# Nanobody mutations against a bacterial KTSC domain-containing protein

Target, a bacterial KTSC domain-containing protein: MKPYKNISGKSGVIAYEIRERSIVVVFVGGDSYLYDYVRTGKREVEKMKELALQGWGLATYISMHVKDRYAQKIAG

Starting nanobody (numbered sequentially along the chain): QVQLVESGGGSVQPGESLRLSCQASGRISDLFLMAWYRQAPGKQRELVARIFNDGLINYGDSAWGRFTISRDNTRNTVYLQMTSLNVEDTAVYYCNGIRIRTDGGITVTAYWGRGTQVTVSS

Folding the sequences together gives this model.
């Protein structure tokens, strides 16, 4: 689990964990979501990994392109 | 479980400084992050500053250039140094901590203090 840099300072994302075929994203307030190749899609998961590492645009990408297509909601 | 207790609030005049402290009942090095939020009457709670366990810091728009977050792991305390205060900084200031456990899946726990009042008036 790694801190999200949040270069804009405006993102609701606080942490992420990159896995081989998935990514976990943790939001302020403690909600977290698993995004995987099956439910979310390989292209989207790999883009999310890229944005997570950059520290910019991850929450916007999820809101615009992924929306509610997570594999699992992890209760906080 | 972690209890967070804020202190250092009070009444000051515009232009003055104030330092808030948040004492944790456990080791703050075990928390993924600690943060300060504030809530003014009639407004939503907003981020002031957060500090991660690796030293990364984010500041909210309200704190930019005027406030500094820091921590002392040996005293289990996080601080908010506020300078150049104005009436719009009047709010209840809350300490927040986030624990993330990965030893049996992922568990995210949020801890909140009761808040400390800061009032800026002439």
């Amino acid at each position: 689990m790694k801190p999200y840099k949040n270069i804009s300072g405006k993102s609701g994302v606080i942490a992420y964990e990159i896995r081989e075929r998935s990514i976990v994203v943790v939001f302020v307030g403690g909600d977290s979501y698993l995004y995987d190749y099956v439910r979310t899609g390989k292209r989207e998961v790999e883009k999310m990994k890229e944005l997570a590492l950059q520290g910019w645009g991850l929450a916007t990408y999820i809101s615009m392109h992924v929306k509610d297509r997570y594999a699992q909601k992890i209760a906080g | 479980q972690v209890q967070l207790v804020e202190s250092g609030g009070g009444s000051v005049q515009p232009g003055e400084s104030l330092r808030l402290s948040c004492q944790a009942s456990g080791r703050i090095s075990d928390l993924f992050l600690m943060a300060w939020y504030r809530q003014a009457p009639g407004k939503q709670r907003e981020l002031v500053a957060r500090i991660f366990n690796d030293g990364l810091i984010n500041y909210g728009d309200s704190a930019w250039g005027r406030f500094t977050i820091s921590r002392d792991n040996t005293r289990n305390t996080v601080y908010l140094q506020m300078t150049s205060l104005n009436v719009e900084d009047t709010a209840v200031y809350y300490c927040n901590g986030i624990r993330i456990r990965t030893d049996g899946g992922i568990t995210v726990t949020a801890y909140w203090g009761r808040g400390t009042q800061v009032t800026v008036s002439s």

All complexes described here were modeled, and the binding outcomes are predictions drawn from them, not measurements.

Mutant 1. Arg50 to Leu changed a CDR2 residue of the starting nanobody, the first template, that only grazed target Asn6, Ile14 and Val28. Predicted binding was essentially unchanged, and the template was kept. Leucine settled against target Ile14 and CDR3 gained contacts, but nanobody Asn58 lost its hydrogen bond to the backbone of target Lys5, perhaps offsetting the gains.

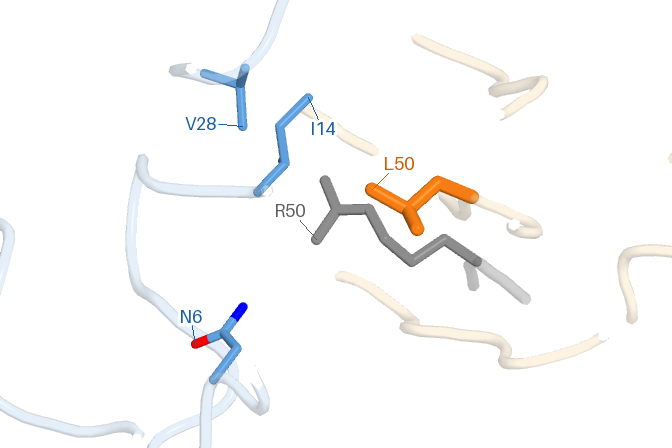
Arg50 to Leu near target Asn6, Ile14 and Val28, with the old side chain gray, the new one orange and target residues blue. Each close-up shows one of several predicted models, with close polar atoms joined by dashes; the description keeps to bonds found in a majority of the models.

Mutant 2. Ile100 to Lys altered a CDR3 residue lying against target Met1. The mutant was predicted to bind more weakly. It could not be placed reliably, possibly because a charged side chain is a poor partner for methionine.

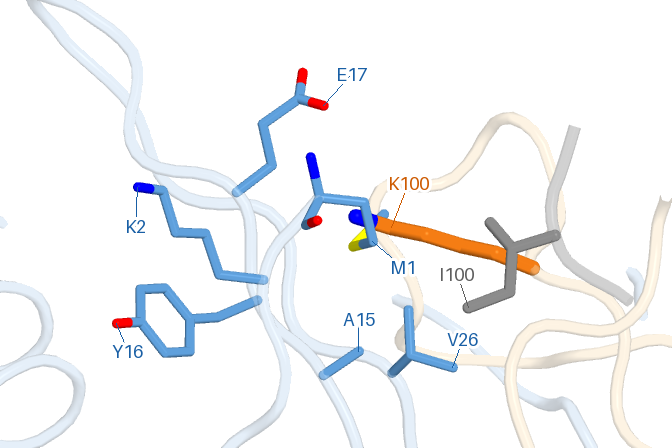
Ile100 to Lys, overlaid on the template's pose, near target Met1, Ala15, Glu17 and Val26.

Mutant 3. Phe52 to Arg in CDR2 was paired with Thr102 to Tyr in CDR3. Phe52 rested on target Pro3, while Thr102 brushed target Glu17. The pair was predicted to diminish binding, and the pose became uncertain. Aromatic rings stack well on proline, so losing the ring may have mattered, though neither mutation was tested alone.

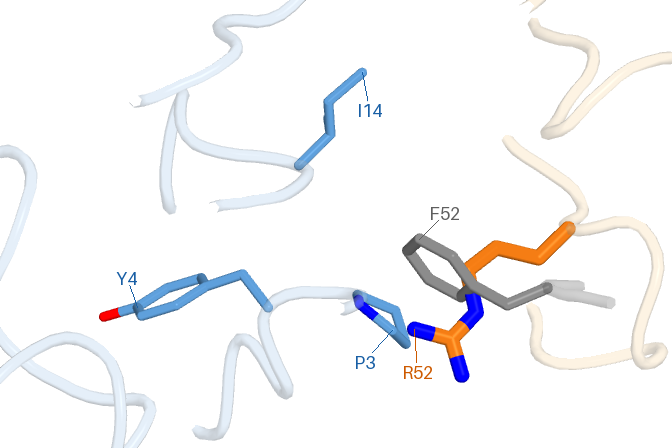
Phe52 to Arg near target Pro3, Tyr4 and Ile14.

Mutant 4. Phe32 to Thr replaced a CDR1 ring that covered target Met1, Lys2, Pro3 and Ala15. Predicted binding was sharply reduced, with no dependable pose. Threonine was probably too short and polar to span this patch.

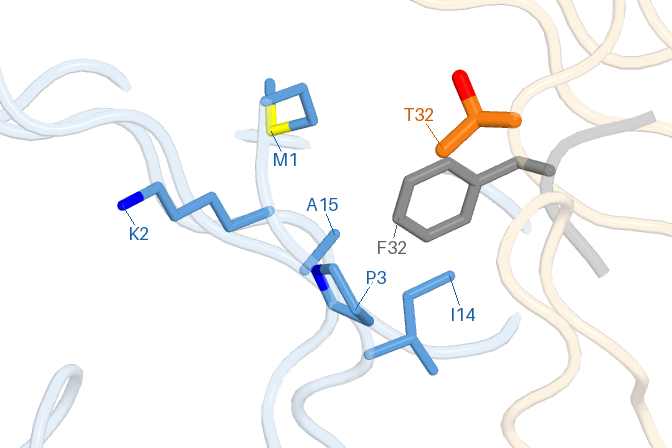
Phe32 to Thr near target Met1, Lys2, Pro3 and Ala15.

Mutant 5. Asp54 to Gly and Asn58 to Ala both fell in CDR2, where Asp54 touched target Pro3 and Asn58 hydrogen-bonded to the backbone of target Lys5. Weaker binding was predicted, and the model did not settle on a pose. Lost contacts or a looser loop could have been responsible.

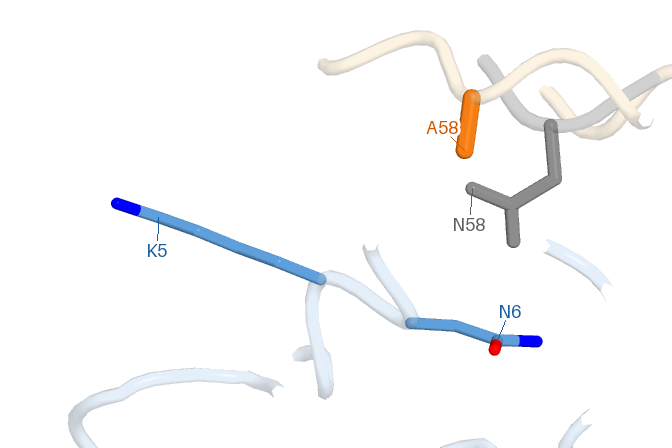
Asn58 to Ala near target Lys5 and Asn6.

Mutant 6. Phe32 to Tyr, Arg50 to Leu and Ala110 to Ile were made together. Phe32 covered the target's N-terminal patch, Arg50 made only glancing contacts, and Ala110 in CDR3 made no lasting one. The combination was predicted to boost binding and became the template. In a shifted pose, Tyr32 lay against target Met1 and Ala15 and hydrogen-bonded to the Met1 backbone, Leu50 met target Ile14, and Ile110 reached target Gly30 and Ala75. Framework Tyr37 gained contact with target Val28 and Gly29, including a hydrogen bond to the Gly29 backbone. Nanobody Asn58 lost its hydrogen bond, and Ile106 moved off target Met1 and Ile74. Since Leu50 alone had been neutral, the gain probably involved at least one of the other mutations.

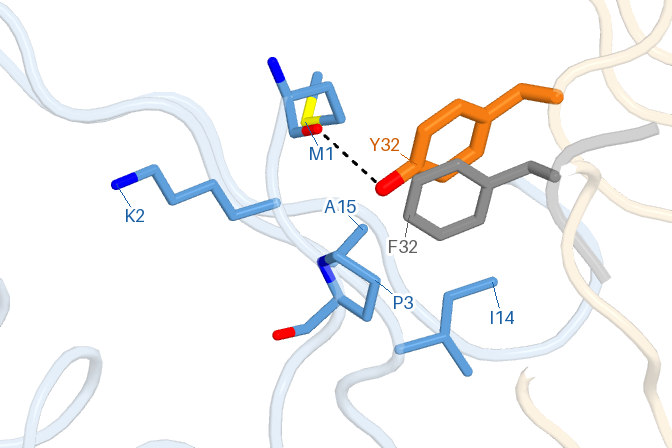
Phe32 to Tyr near target Met1, Lys2, Pro3 and Ala15.

Mutant 7. Tyr32 to Phe and Ile110 to Asn changed the residue bonded to target Met1 and the one contacting target Gly30 and Ala75. Predicted binding was reduced. Phe32 still covered Met1 and Ala15 but had no hydroxyl for the hydrogen bond, and Asn110 only skimmed target Gly29 and Gly30. Nanobody Leu47 gained contact with target Val28, but Asn96 lost its hydrogen bond to the Gly29 backbone and Ile98 left Gly30. Either mutation may have loosened the fit.

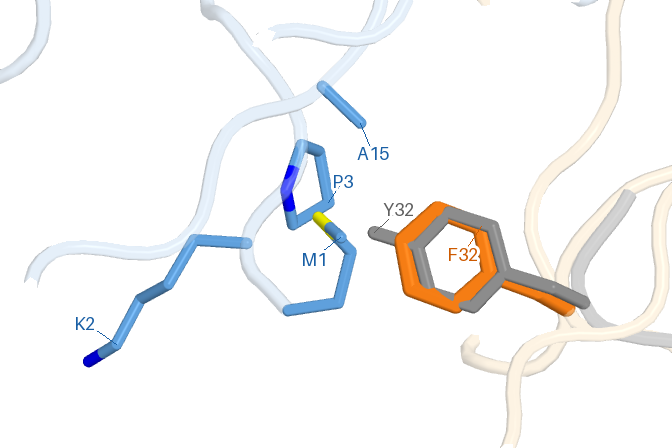
Tyr32 to Phe near target Met1, Lys2, Pro3 and Ala15.

Mutant 8. Ile98 to Arg changed a CDR3 residue seated on target Gly30. This was predicted to diminish binding greatly, and no reliable pose emerged. The largely nonpolar surroundings probably could not accommodate a long, charged side chain.

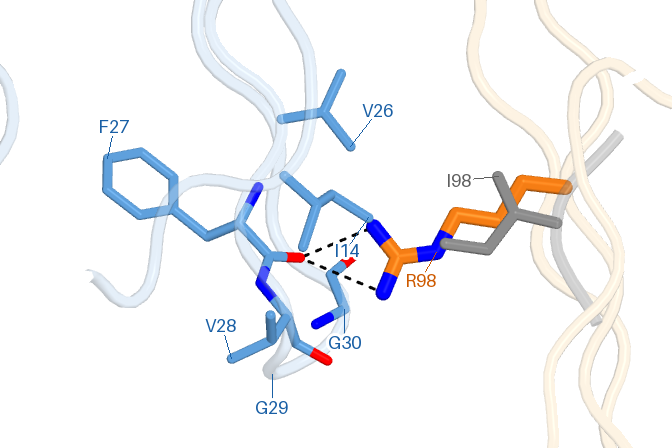
Ile98 to Arg near target Ile14, Val26, Gly29 and Gly30.

Mutant 9. Tyr32 to Ile was combined with Leu56 to Gly in CDR2. Tyr32 engaged target Met1 and Ala15, and Leu56 leaned on target Pro3. The mutant was predicted to bind much more weakly, and its placement was uncertain. Removing both the ring and the leucine side chain likely left the target's N-terminal strand poorly covered.

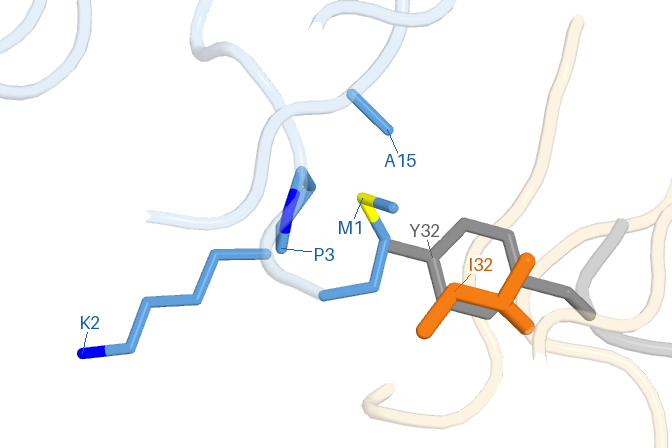
Tyr32 to Ile near target Met1, Lys2, Pro3 and Ala15.

Mutant 10. Ile98 to Leu exchanged the residue on target Gly30 for its isomer. Predicted binding was greatly improved, and this mutant became the template. Leu98 kept the Gly30 contact, while the backbones of nanobody Thr102 and Gly104 gained hydrogen bonds to target Arg19. Moving the branch point away from the backbone may have let CDR3 sit better while keeping the contact nonpolar.

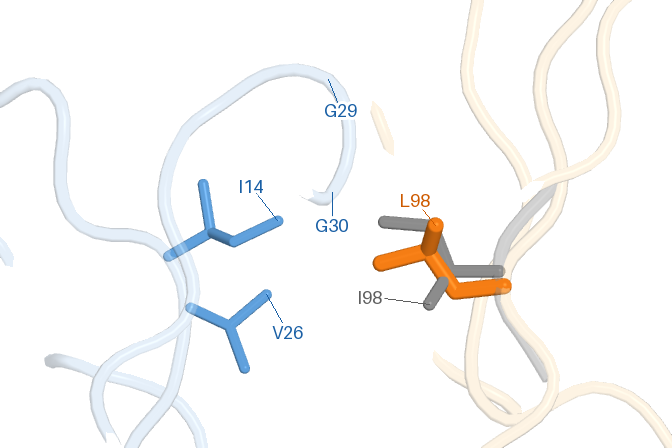
Ile98 to Leu near target Ile14, Val26, Gly29 and Gly30.

Mutant 11. Tyr32 to Trp, Asn96 to Ile and Gly104 to Tyr altered residues that hydrogen-bonded to target Met1, Gly29 and Arg19, respectively. A large loss of binding was predicted, without a trustworthy pose. Isoleucine cannot make asparagine's side-chain hydrogen bond, and the larger rings may have crowded the interface, but the effects could not be separated.

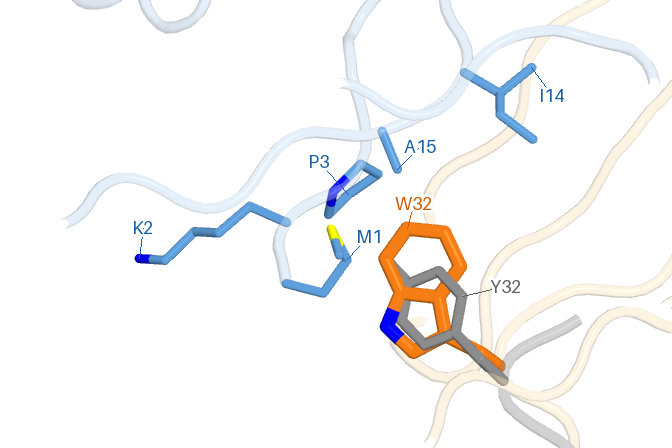
Tyr32 to Trp near target Met1, Lys2, Pro3 and Ala15.

Mutant 12. Ile106 to Trp and Ile110 to Thr both lay in CDR3. Ile106 sat against target Glu17, Arg19 and Val24, and Ile110 against target Gly30 and Ala75. Together they were predicted to diminish binding severely, leaving the pose unresolved. Tryptophan may have been too bulky for its site, or threonine too polar for its own.

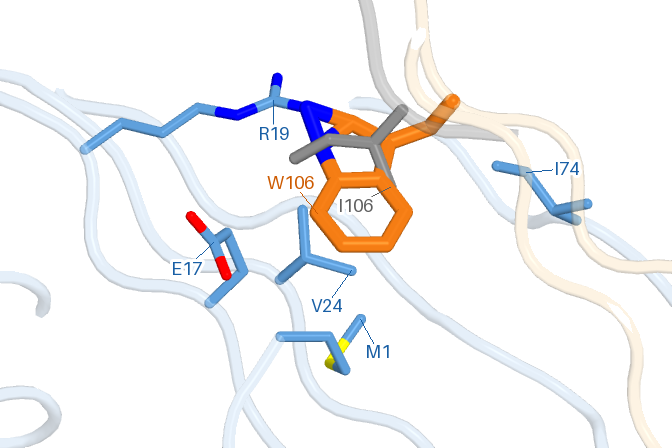
Ile106 to Trp near target Glu17, Arg19, Val24 and Ile74.

Mutant 13. Leu98 to Asn, Thr107 to Leu and Ile110 to Gln were combined in CDR3. Leu98 and Ile110 both met target Gly30, while Thr107 grazed target Ile74. Predicted binding fell steeply, and the nanobody could not be positioned with confidence. Polar amides probably suited the Gly30 patch less well than hydrocarbon side chains, although Leu107 may also have contributed.

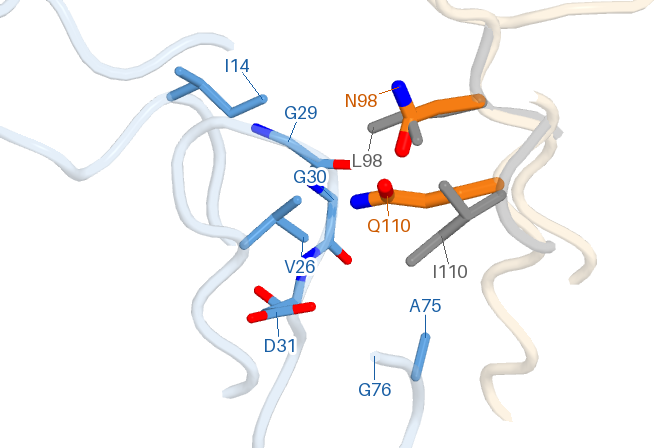
Ile110 to Gln and Leu98 to Asn, overlaid on the template's pose, near target Val26, Gly29, Gly30 and Ala75.

Mutant 14. Asp54 to Asn was paired with Gly104 to Ser. Asp54 no longer had a steady target contact, and the Gly104 backbone hydrogen-bonded to target Arg19. This mutant was predicted to bind more tightly and became the template. Asn54 only brushed target Pro3, and Ser104 made no persistent contact, so the contacts did not explain the gain.

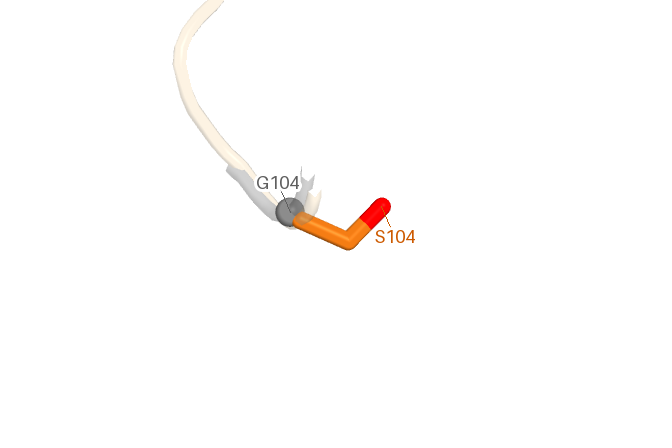
Gly104 to Ser, with no target residue close enough to be drawn.

Mutant 15. Asp103 to Ser changed a CDR3 residue with no stable target contact. Predicted binding stayed about level, and the template was retained. Serine also stayed clear of the target, suggesting that the charge here mattered little.

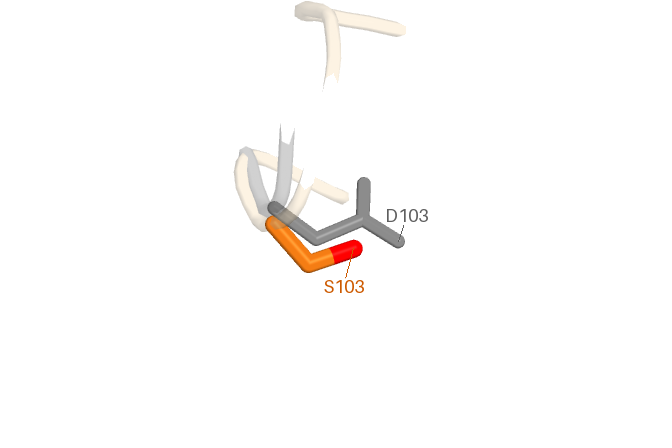
Asp103 to Ser, with no target residue near enough to be shown.

Mutant 16. Val108 to Phe enlarged a CDR3 residue nestled against target Ser32, Ile74 and Ala75. Much weaker binding was predicted, and no convincing pose was found. The site probably had room for valine but not for a ring.

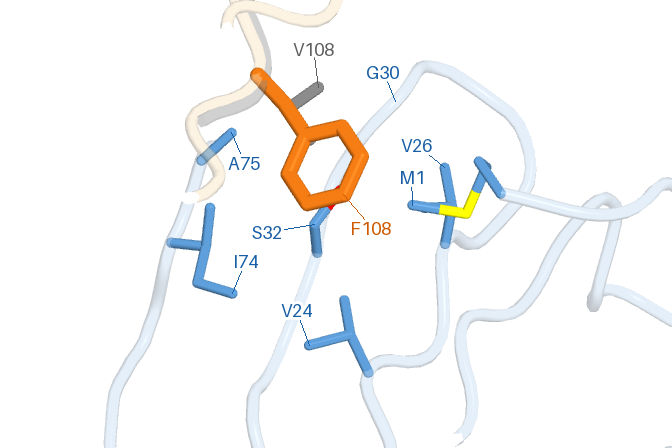
Val108 to Phe, overlaid on the template's pose, near target Val26, Ser32, Ile74 and Ala75.

Mutant 17. Phe52 to Val and Tyr59 to Asn changed CDR2, where Phe52 rested on target Pro3 and Tyr59 lightly touched target Gly9. Predicted binding was greatly reduced. Both new residues kept those contacts, but nanobody Asn96 lost its hydrogen bond to target Gly29. Smaller side chains may have supported the pose less well, though the local contacts did not account for so large a drop.

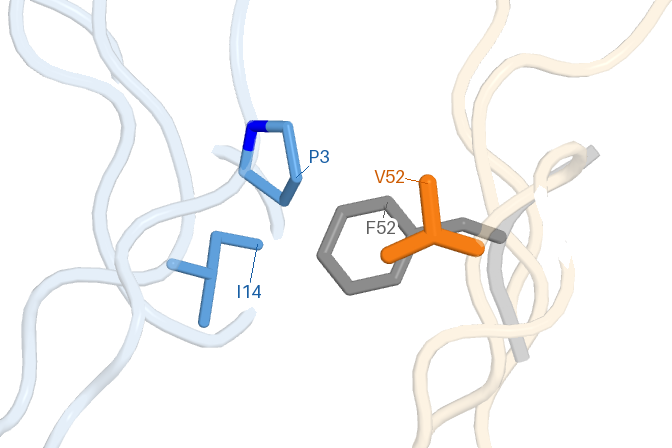
Phe52 to Val near target Pro3 and Ile14.

Mutant 18. Leu33 to Ala shortened a CDR1 residue that by now only skimmed target Ile14. It left predicted binding roughly unchanged and was not carried forward. Alanine made no steady contact, so the leucine had probably contributed little in this pose.

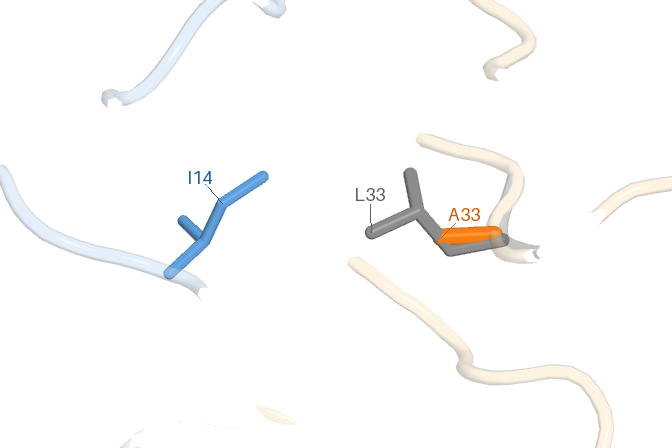
Leu33 to Ala near target Ile14.

Mutant 19. Tyr32 to Ala, Asn96 to Glu and Ile110 to Thr changed residues that engaged target Met1 and Ala15, Gly29, and Gly30 and Ala75, respectively. The mutant was predicted to bind far more weakly and had no well-defined pose. Losing the ring, placing a charge beside the target's backbone and trimming a nonpolar contact could each have contributed.

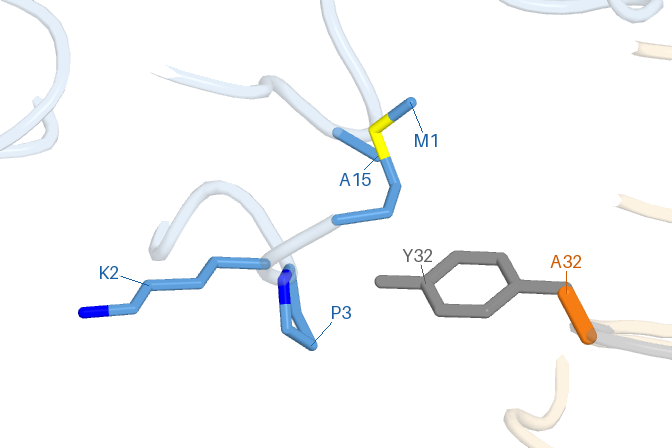
Tyr32 to Ala, overlaid on the template's pose, near target Met1, Lys2, Pro3 and Ala15.

The best design was mutant 14, which carried Phe32 to Tyr, Arg50 to Leu, Asp54 to Asn, Ile98 to Leu, Gly104 to Ser and Ala110 to Ile. Its interface was modeled with confidence, and it was predicted to bind much more tightly than the starting nanobody.

Final nanobody: QVQLVESGGGSVQPGESLRLSCQASGRISDLYLMAWYRQAPGKQRELVALIFNNGLINYGDSAWGRFTISRDNTRNTVYLQMTSLNVEDTAVYYCNGLRIRTDSGITVTIYWGRGTQVTVSS

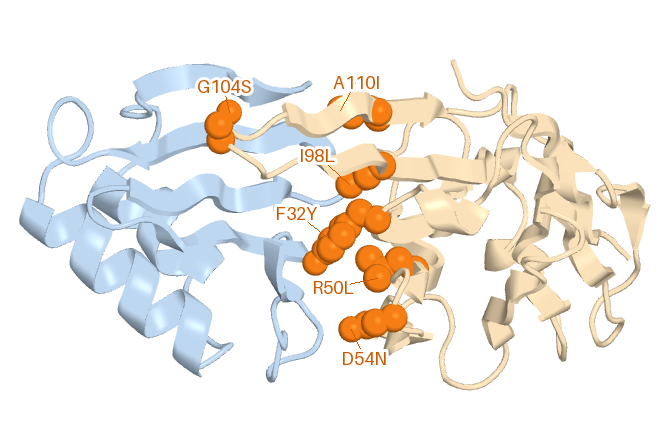
The whole final complex, with the target pale blue, the nanobody pale orange and side chains that differ from the start as orange spheres.

The predictions favored a binder that covered the target's N-terminal strand, its Val28 to Gly30 turn and the neighboring sheet with closely fitted, mostly nonpolar side chains. At the N-terminal strand, the favored nanobody residues were Tyr32, with its ring against target Met1 and Ala15 and a hydrogen bond to the Met1 backbone, Ile100 beside Met1, and Phe52 and Leu56 over target Pro3. At the turn, nanobody Leu98 and Ile110 covered target Gly30, Tyr37 and Asn96 hydrogen-bonded to the Gly29 backbone, and Trp112 lay against Gly29. On the sheet, compact aliphatic residues were favored at nanobody 106 and 108, against target Val24, Ser32, Ile74 and Ala75, with the Thr102 backbone bonded to target Arg19.

On the nanobody, single mutations argued against a small polar residue at 32, a positive charge at 98 or 100, and a bulky ring at 108. Evidence against polar residues at 110, tryptophan at 32 or 106, and replacing Phe52 or Asn96 came only from combined mutants and was less certain. Positions 33, 50 and 103 each tolerated the substitution tried with little change in predicted binding.